The starting design is a nanobody modelled against a PqqD family protein from the TACK group. It lies across the target's strands, with its CDR3 loop reaching as far as a helix. All structures and binding effects described here are computed, and none has been measured.

Target sequence: MESGEVPGPRWNEVYRKKGVEVGVDKGDFIIAVDEERAYALAPAVYYVWSMCDGETSIGKIVENIAQNIEEEIDINTLYNAVVDIIDKLVEVSLLEKVS

Starting nanobody: QVQLVESGGGLVQAGGSLRLSCAASGRISDNLLMAWFRRAPGKEREFVAAILASTGYTYYTDSVKGRFTISRDHAKNTVSLQMNSLRPEDTAVYYCAAIRYSGIDGEAVASWGQGTRVTVSA

The predicted pose of the binder on its target:
Amino acid sequence: MESGEVPGPRWNEVYRKKGVEVGVDKGDFIIAVDEERAYALAPAVYYVWSMCDGETSIGKIVENIAQNIEEEIDINTLYNAVVDIIDKLVEVSLLEKVS
Amino acid sequence: QVQLVESGGGLVQAGGSLRLSCAASGRISDNLLMAWFRRAPGKEREFVAAILASTGYTYYTDSVKGRFTISRDHAKNTVSLQMNSLRPEDTAVYYCAAIRYSGIDGEAVASWGQGTRVTVSA
Repeated sequence: MESGEVPGPRWNEVYRKKGVEVGVDKGDFIIAVDEERAYALAPAVYYVWSMCDGETSIGKIVENIAQNIEEEIDINTLYNAVVDIIDKLVEVSLLEKVS
Repeated sequence: QVQLVESGGGLVQAGGSLRLSCAASGRISDNLLMAWFRRAPGKEREFVAAILASTGYTYYTDSVKGRFTISRDHAKNTVSLQMNSLRPEDTAVYYCAAIRYSGIDGEAVASWGQGTRVTVSA
């Protein structure tokens, strides 16, 4: 019963990361997308990106983040934040949708 | 906004060494990734090595680790690639690139050199 209700419709979507890690600068992770672009990802953004392995769903990413935070966080708020991060990463070609 | 000129390419026998240089001019910033790419005949251009201007940290593709060394000249604005133990599969046109990186809401801008040819004979 509880397993059938999730924060949103994209809970089971899966993404795959793109790009090459080329270092760290001022606490941000530098990922080269292609021959023309590189981006600095803040640690939270990098964690989401690094979890996108073509098999791990948005829901599993949200659950992993929630498990690693000492404070209580609203799962719907976290879901929306992860979805926003994923959409930004797709926009700059650092993720692609698998399913 | 950054101009790049490569030099040092040539013909060398397998097992030999070459040192490539990239002279950078124009607007240099601390959010710059200096990199070498190469394009072998019939292949897409691929990453070889990079150095972050702000930290000096270096990164290499697996096939060149232990053989190639990227470095900055302390006179600044020059990046070099020392290539040792060269193999025929290292034959390519080598390109220097300067990639200005930003947060994912910003724009990234790249500048490229003209390339320098390296031929490694068996």

Residues are numbered sequentially along each chain, with no antibody numbering scheme. In the binder's CDR2, L52 rests on target G23 and I30, and S54 hydrogen bonds to target D25. In CDR3, Y101 spans several strand residues, S102 pairs its backbone with target A40, and I104 and D105 meet the helix around target K88. The binder's framework residues F37, R45 and W112 gather around target E35. Each mutant is compared with the parent sequence, meaning the best design so far, and every swap is in the binder.

Would the A110K mutant bind the target better or worse than the parent sequence? Far worse, by prediction. A110, in CDR3, sits against target E36. A lysine might seem a natural partner for that glutamate, but the mutant cannot be placed on the target with confidence. One possible reason is that the long side chain lacks room where a methyl group fits.

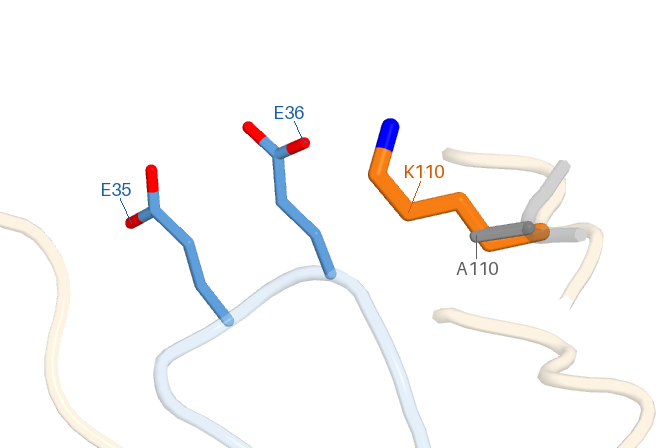
Binder swap A110K beside target E35 and E36, with the old side chain in gray, the new one in orange and target residues in blue. Dashes in these pictures mark polar contacts in a single prediction; the text follows the consensus of the predictions, so the two can differ.

Does Y101I make the nanobody less effective at binding? Yes, it is predicted to be less effective. The tyrosine hydrogen bonds to target D25 and lies against D25, I30, A38, Y39 and A40. Isoleucine keeps only I30 and A40. Binder S102 gains a backbone hydrogen bond to target A38, while binder I104 loses target V92. A shorter, purely hydrophobic side chain apparently cannot replace the broad ring and its polar tip.

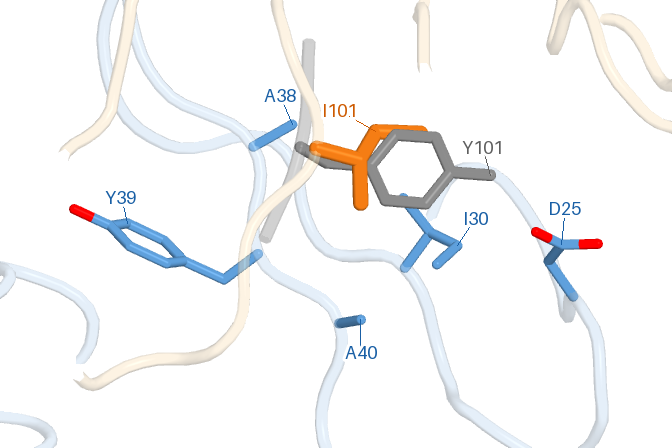
Binder swap Y101I with target D25, I30, A38, Y39 and A40.

Following Y101D, how does the mutant compare with the parent sequence? Its computed binding is far worse. The tyrosine's broad footprint gives way to a complex too uncertain to read contacts from. Aspartate offers little surface to target I30 and would bring a negative charge near target D25, and either could contribute.

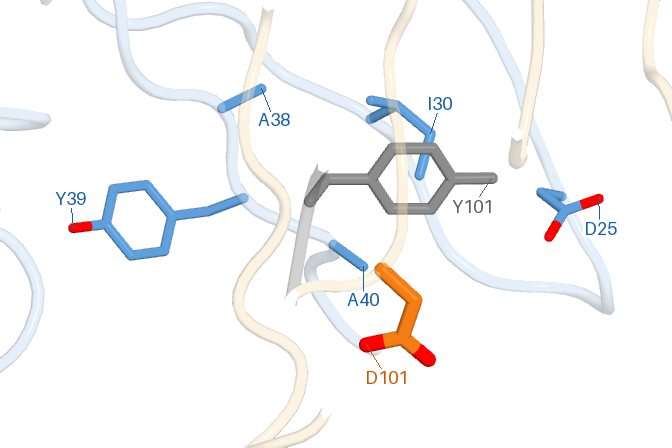
Binder swap Y101D with target D25, I30, A38, Y39 and A40.

Does L52W disrupt association with the target? Yes, the predicted disruption is severe. The leucine nestles against target G23 and I30, whereas the tryptophan mutant has no reliable bound arrangement. Because glycine lacks a side chain, the binder can approach the strand closely here, and a double ring is probably too bulky for that fit.

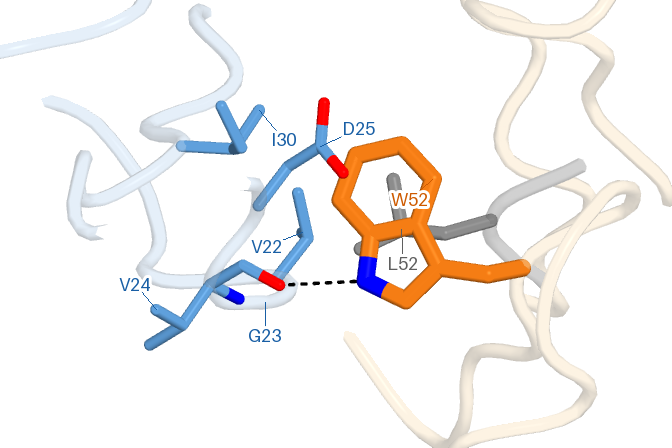
Binder swap L52W beside target V22, G23, V24, D25 and I30.

Would the L52I mutant bind better or worse than the parent sequence? It is predicted to bind far better. Isoleucine keeps target G23 and I30 and adds V22. The binder's framework also engages further, with F37 reaching target D34 and F47 meeting target V20 and A32. Leucine and isoleucine are the same size, so the likely difference is shape: branching nearer the backbone seems to suit this hydrophobic patch. L52I is carried forward.

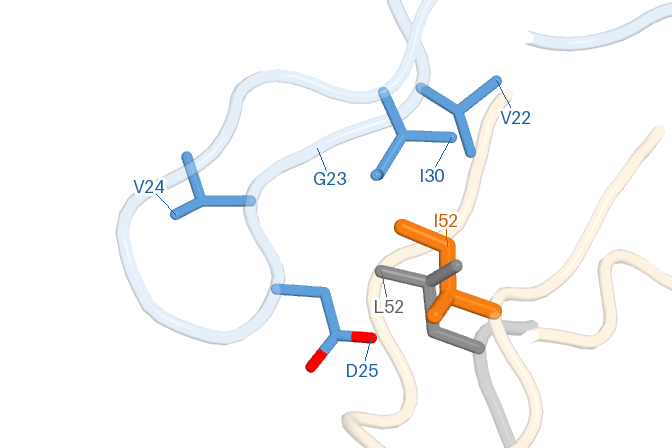
Binder swap L52I beside target V22, G23, V24, D25 and I30.

With I52 in place, does Y101I make the nanobody less effective? Yes, modelled binding is again weaker. Isoleucine touches target I30 and A40, giving up the tyrosine's hydrogen bond to D25 and its packing against D25, A38 and Y39. Binder I104 also loses target L89. The extra backbone bond from binder S102 to target A38 reappears, but evidently does not make up the loss.

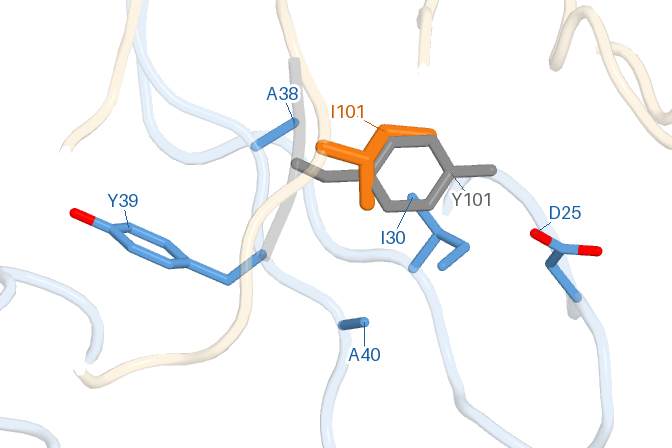
Binder swap Y101I among target D25, I30, A38, Y39 and A40.

After S102V, how does binding compare with that of the parent sequence? It is predicted to be better. Serine makes a backbone hydrogen bond with target A40. Valine keeps it, adds another with target A38 and lays its side chain against target Y39, although binder I104 slips off target V92. Valine favors an extended backbone, which may help this part of CDR3 pair with the target's strand. S102V joins L52I in the parent sequence.

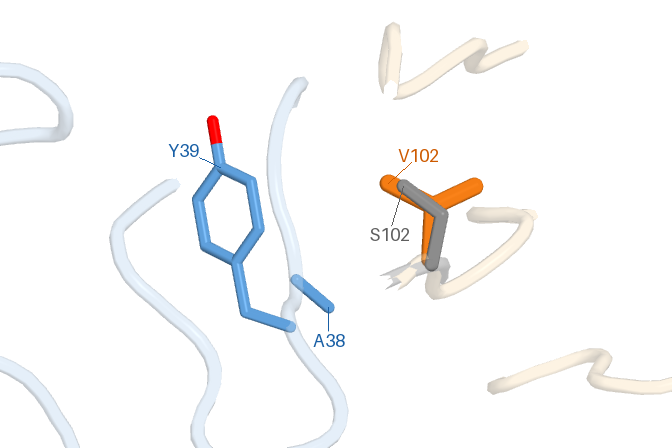
Binder swap S102V next to target A38 and Y39.

Does T55N disturb association with the target? No, the computed association is about the same. T55, in CDR2, leans on target D25. Asparagine instead hydrogen bonds to the backbone of target V24, while binder Y57 loses its contact with that valine. The gain and losses plausibly cancel, and the parent sequence keeps T55.

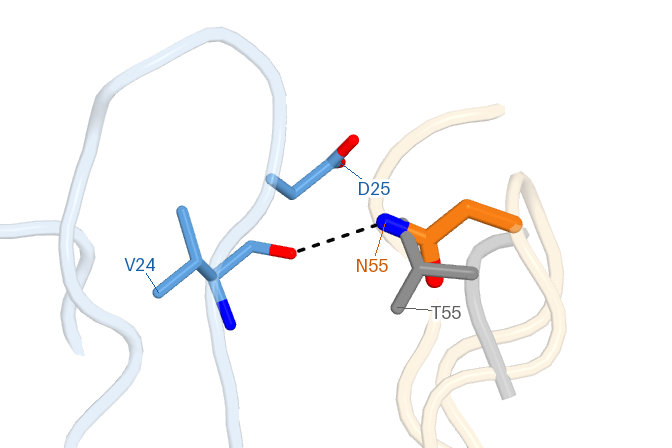
Binder swap T55N next to target V24 and D25.

Would the D30N mutant bind better or worse than the parent sequence? Neither, as predicted binding hardly changes. D30, in CDR1, forms a salt bridge with target K26 in the starting design, but only grazes it in the current parent sequence. Asparagine makes no lasting contact. The charge seems to contribute little at this stage, and the swap is not kept.

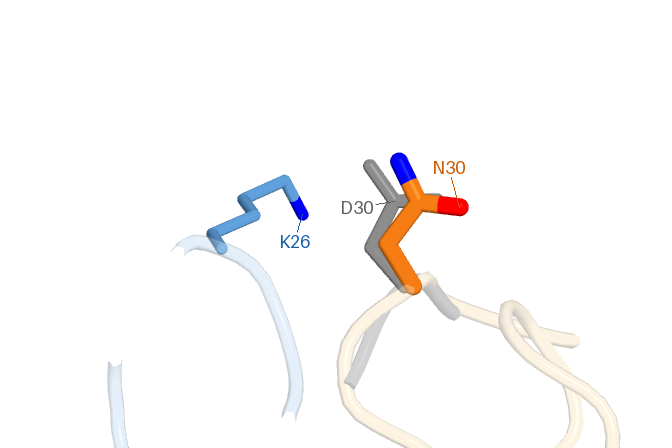
Binder swap D30N near target K26.

Does T58V leave the nanobody less effective at binding? No, it is expected to be about equally effective. Threonine and valine have similar shapes, and at this CDR2 position each only brushes target V22. Exchanging a hydroxyl for a methyl probably matters little with so slight a contact. T58 stays.

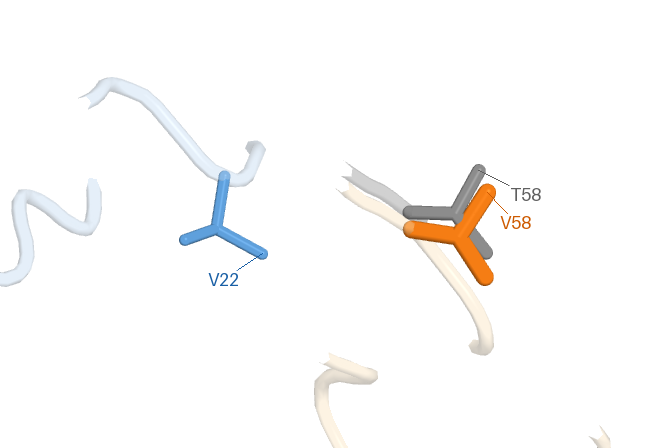
Binder swap T58V near target V22.

Following A108P, how does the mutant compare with the parent sequence? It binds better in the prediction. The CDR3 alanine touches target R37, and proline covers both R37 and Y39. Elsewhere, binder T55 gains a hydrogen bond to the backbone of target V24, and binder I99 reaches target E36. In exchange, binder F47 loses target V20 and A32, and binder Y59 loses target V22. The proline ring may help by adding nonpolar surface and stiffening the loop, though so many shifts make the cause hard to isolate. A108P is carried forward.

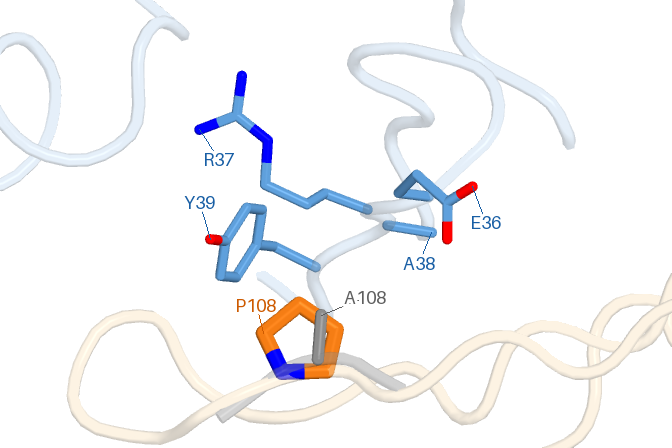
Binder swap A108P with target E36, R37, A38 and Y39.

Does I52T disrupt association with the target? Yes, modelled association is much weaker. Isoleucine covers target V22, G23 and I30, while threonine merely skims target V24. Binder Y101 also loses target Y39. Threonine branches as isoleucine does but is shorter and polar, which suggests that this site needs hydrophobic reach as well as shape.

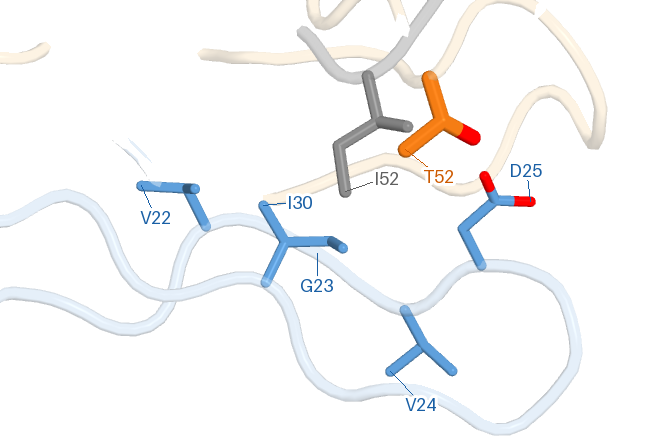
Binder swap I52T beside target V22, G23, V24, D25 and I30.

Would the V102W mutant bind better or worse than the parent sequence? It is computed to bind far worse. Valine fits against target Y39 while its backbone pairs with target A38 and A40. With tryptophan, no dependable placement on the target emerges. Backbone pairing needs the chains close together, and a side chain much larger than serine or valine may hold them apart.

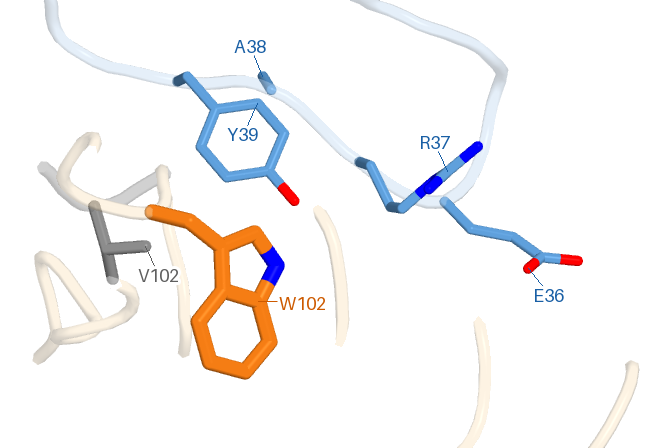
Binder swap V102W with target E36, R37, A38 and Y39.

Does T55I make the nanobody less effective at binding? Yes, predicted binding falls. In this parent sequence, threonine hydrogen bonds to the backbone of target V24 and rests on target D25. Isoleucine has no hydroxyl and makes only glancing contact with either, while binder I52 shifts from target V22 to D25. Since asparagine is tolerated in an earlier parent sequence, the position seems to prefer a compact polar side chain.

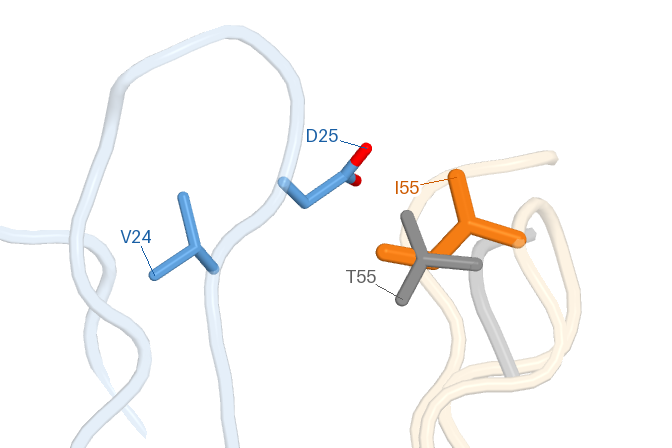
Binder swap T55I next to target V24 and D25.

After Y57S, how does the mutant compare with the parent sequence? It is predicted to bind comparably. The CDR2 tyrosine lies on target G23 and V24, whereas serine scarcely reaches target V22 and G23. Binder T55 loses its hydrogen bond to target V24, but binder F37 regains target D34, and binder F47 regains target V20 and A32. These framework contacts may offset the missing ring. The parent sequence keeps Y57.

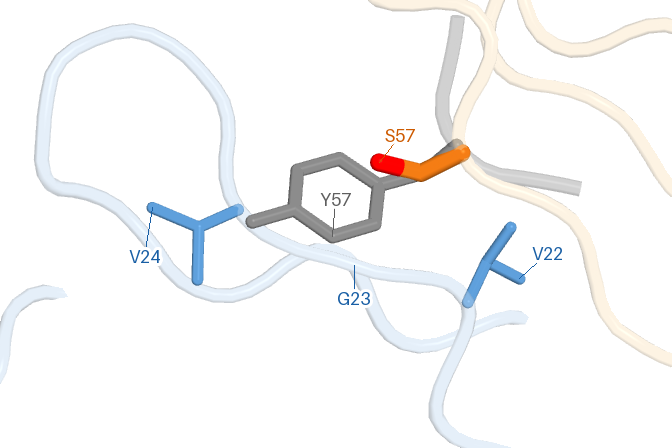
Binder swap Y57S near target V22, G23 and V24.

With I52, V102 and P108 all present, does Y101I disrupt association? Yes, and here the predicted loss is large. Isoleucine again touches only target I30 and A40, forfeiting the hydrogen bond to D25 and the packing against D25, A38 and Y39. Binder T55 loses its bond to target V24, binder I104 loses target L89, and binder P108 loses target Y39, while binder Y59 picks up target V22. The wider losses may explain the heavier penalty, and they suggest that the tyrosine helps seat other parts of the interface.

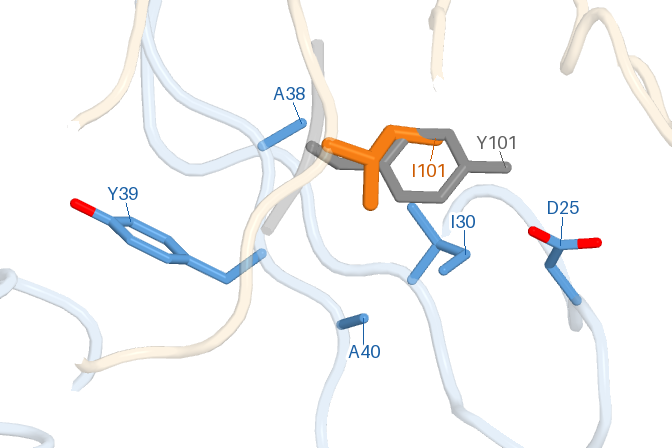
Binder swap Y101I against target D25, I30, A38, Y39 and A40.

The best design overall is L52I+S102V+A108P. It is predicted to bind far better than the starting design, and its interface is modelled with confidence.

Final nanobody: QVQLVESGGGLVQAGGSLRLSCAASGRISDNLLMAWFRRAPGKEREFVAAIIASTGYTYYTDSVKGRFTISRDHAKNTVSLQMNSLRPEDTAVYYCAAIRYVGIDGEPVASWGQGTRVTVSA

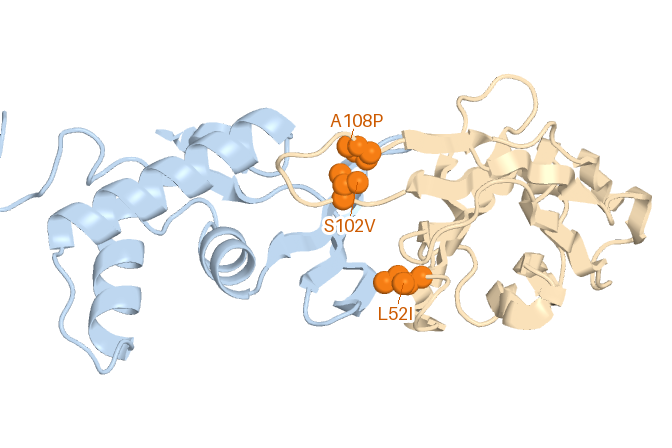
The whole final complex, with the target in pale blue, the binder in pale orange and the side chains changed by L52I+S102V+A108P as orange spheres.

For this target, the predictions favor a close fit along the strands. Binder position 52 does best with isoleucine over target V22, G23 and I30. Position 101 favors tyrosine, which joins broad packing to a hydrogen bond with target D25. Position 102 suits a compact valine that pairs its backbone with target A38 and A40, and position 108 suits proline against target R37 and Y39. Position 55 appears to want a small polar residue such as threonine or asparagine.

Around this core, the modelled interface retains binder I104 against the target's helix, along with salt bridges from binder D105 to target K88 and from binder R45 to target E35, though no mutant tests their importance. The swaps tried at binder positions 30, 57 and 58 make little predicted difference. The predictions argue against tryptophan at 52 or 102, threonine at 52, isoleucine at 55, lysine at 110, and trading the tyrosine at 101 for isoleucine or aspartate.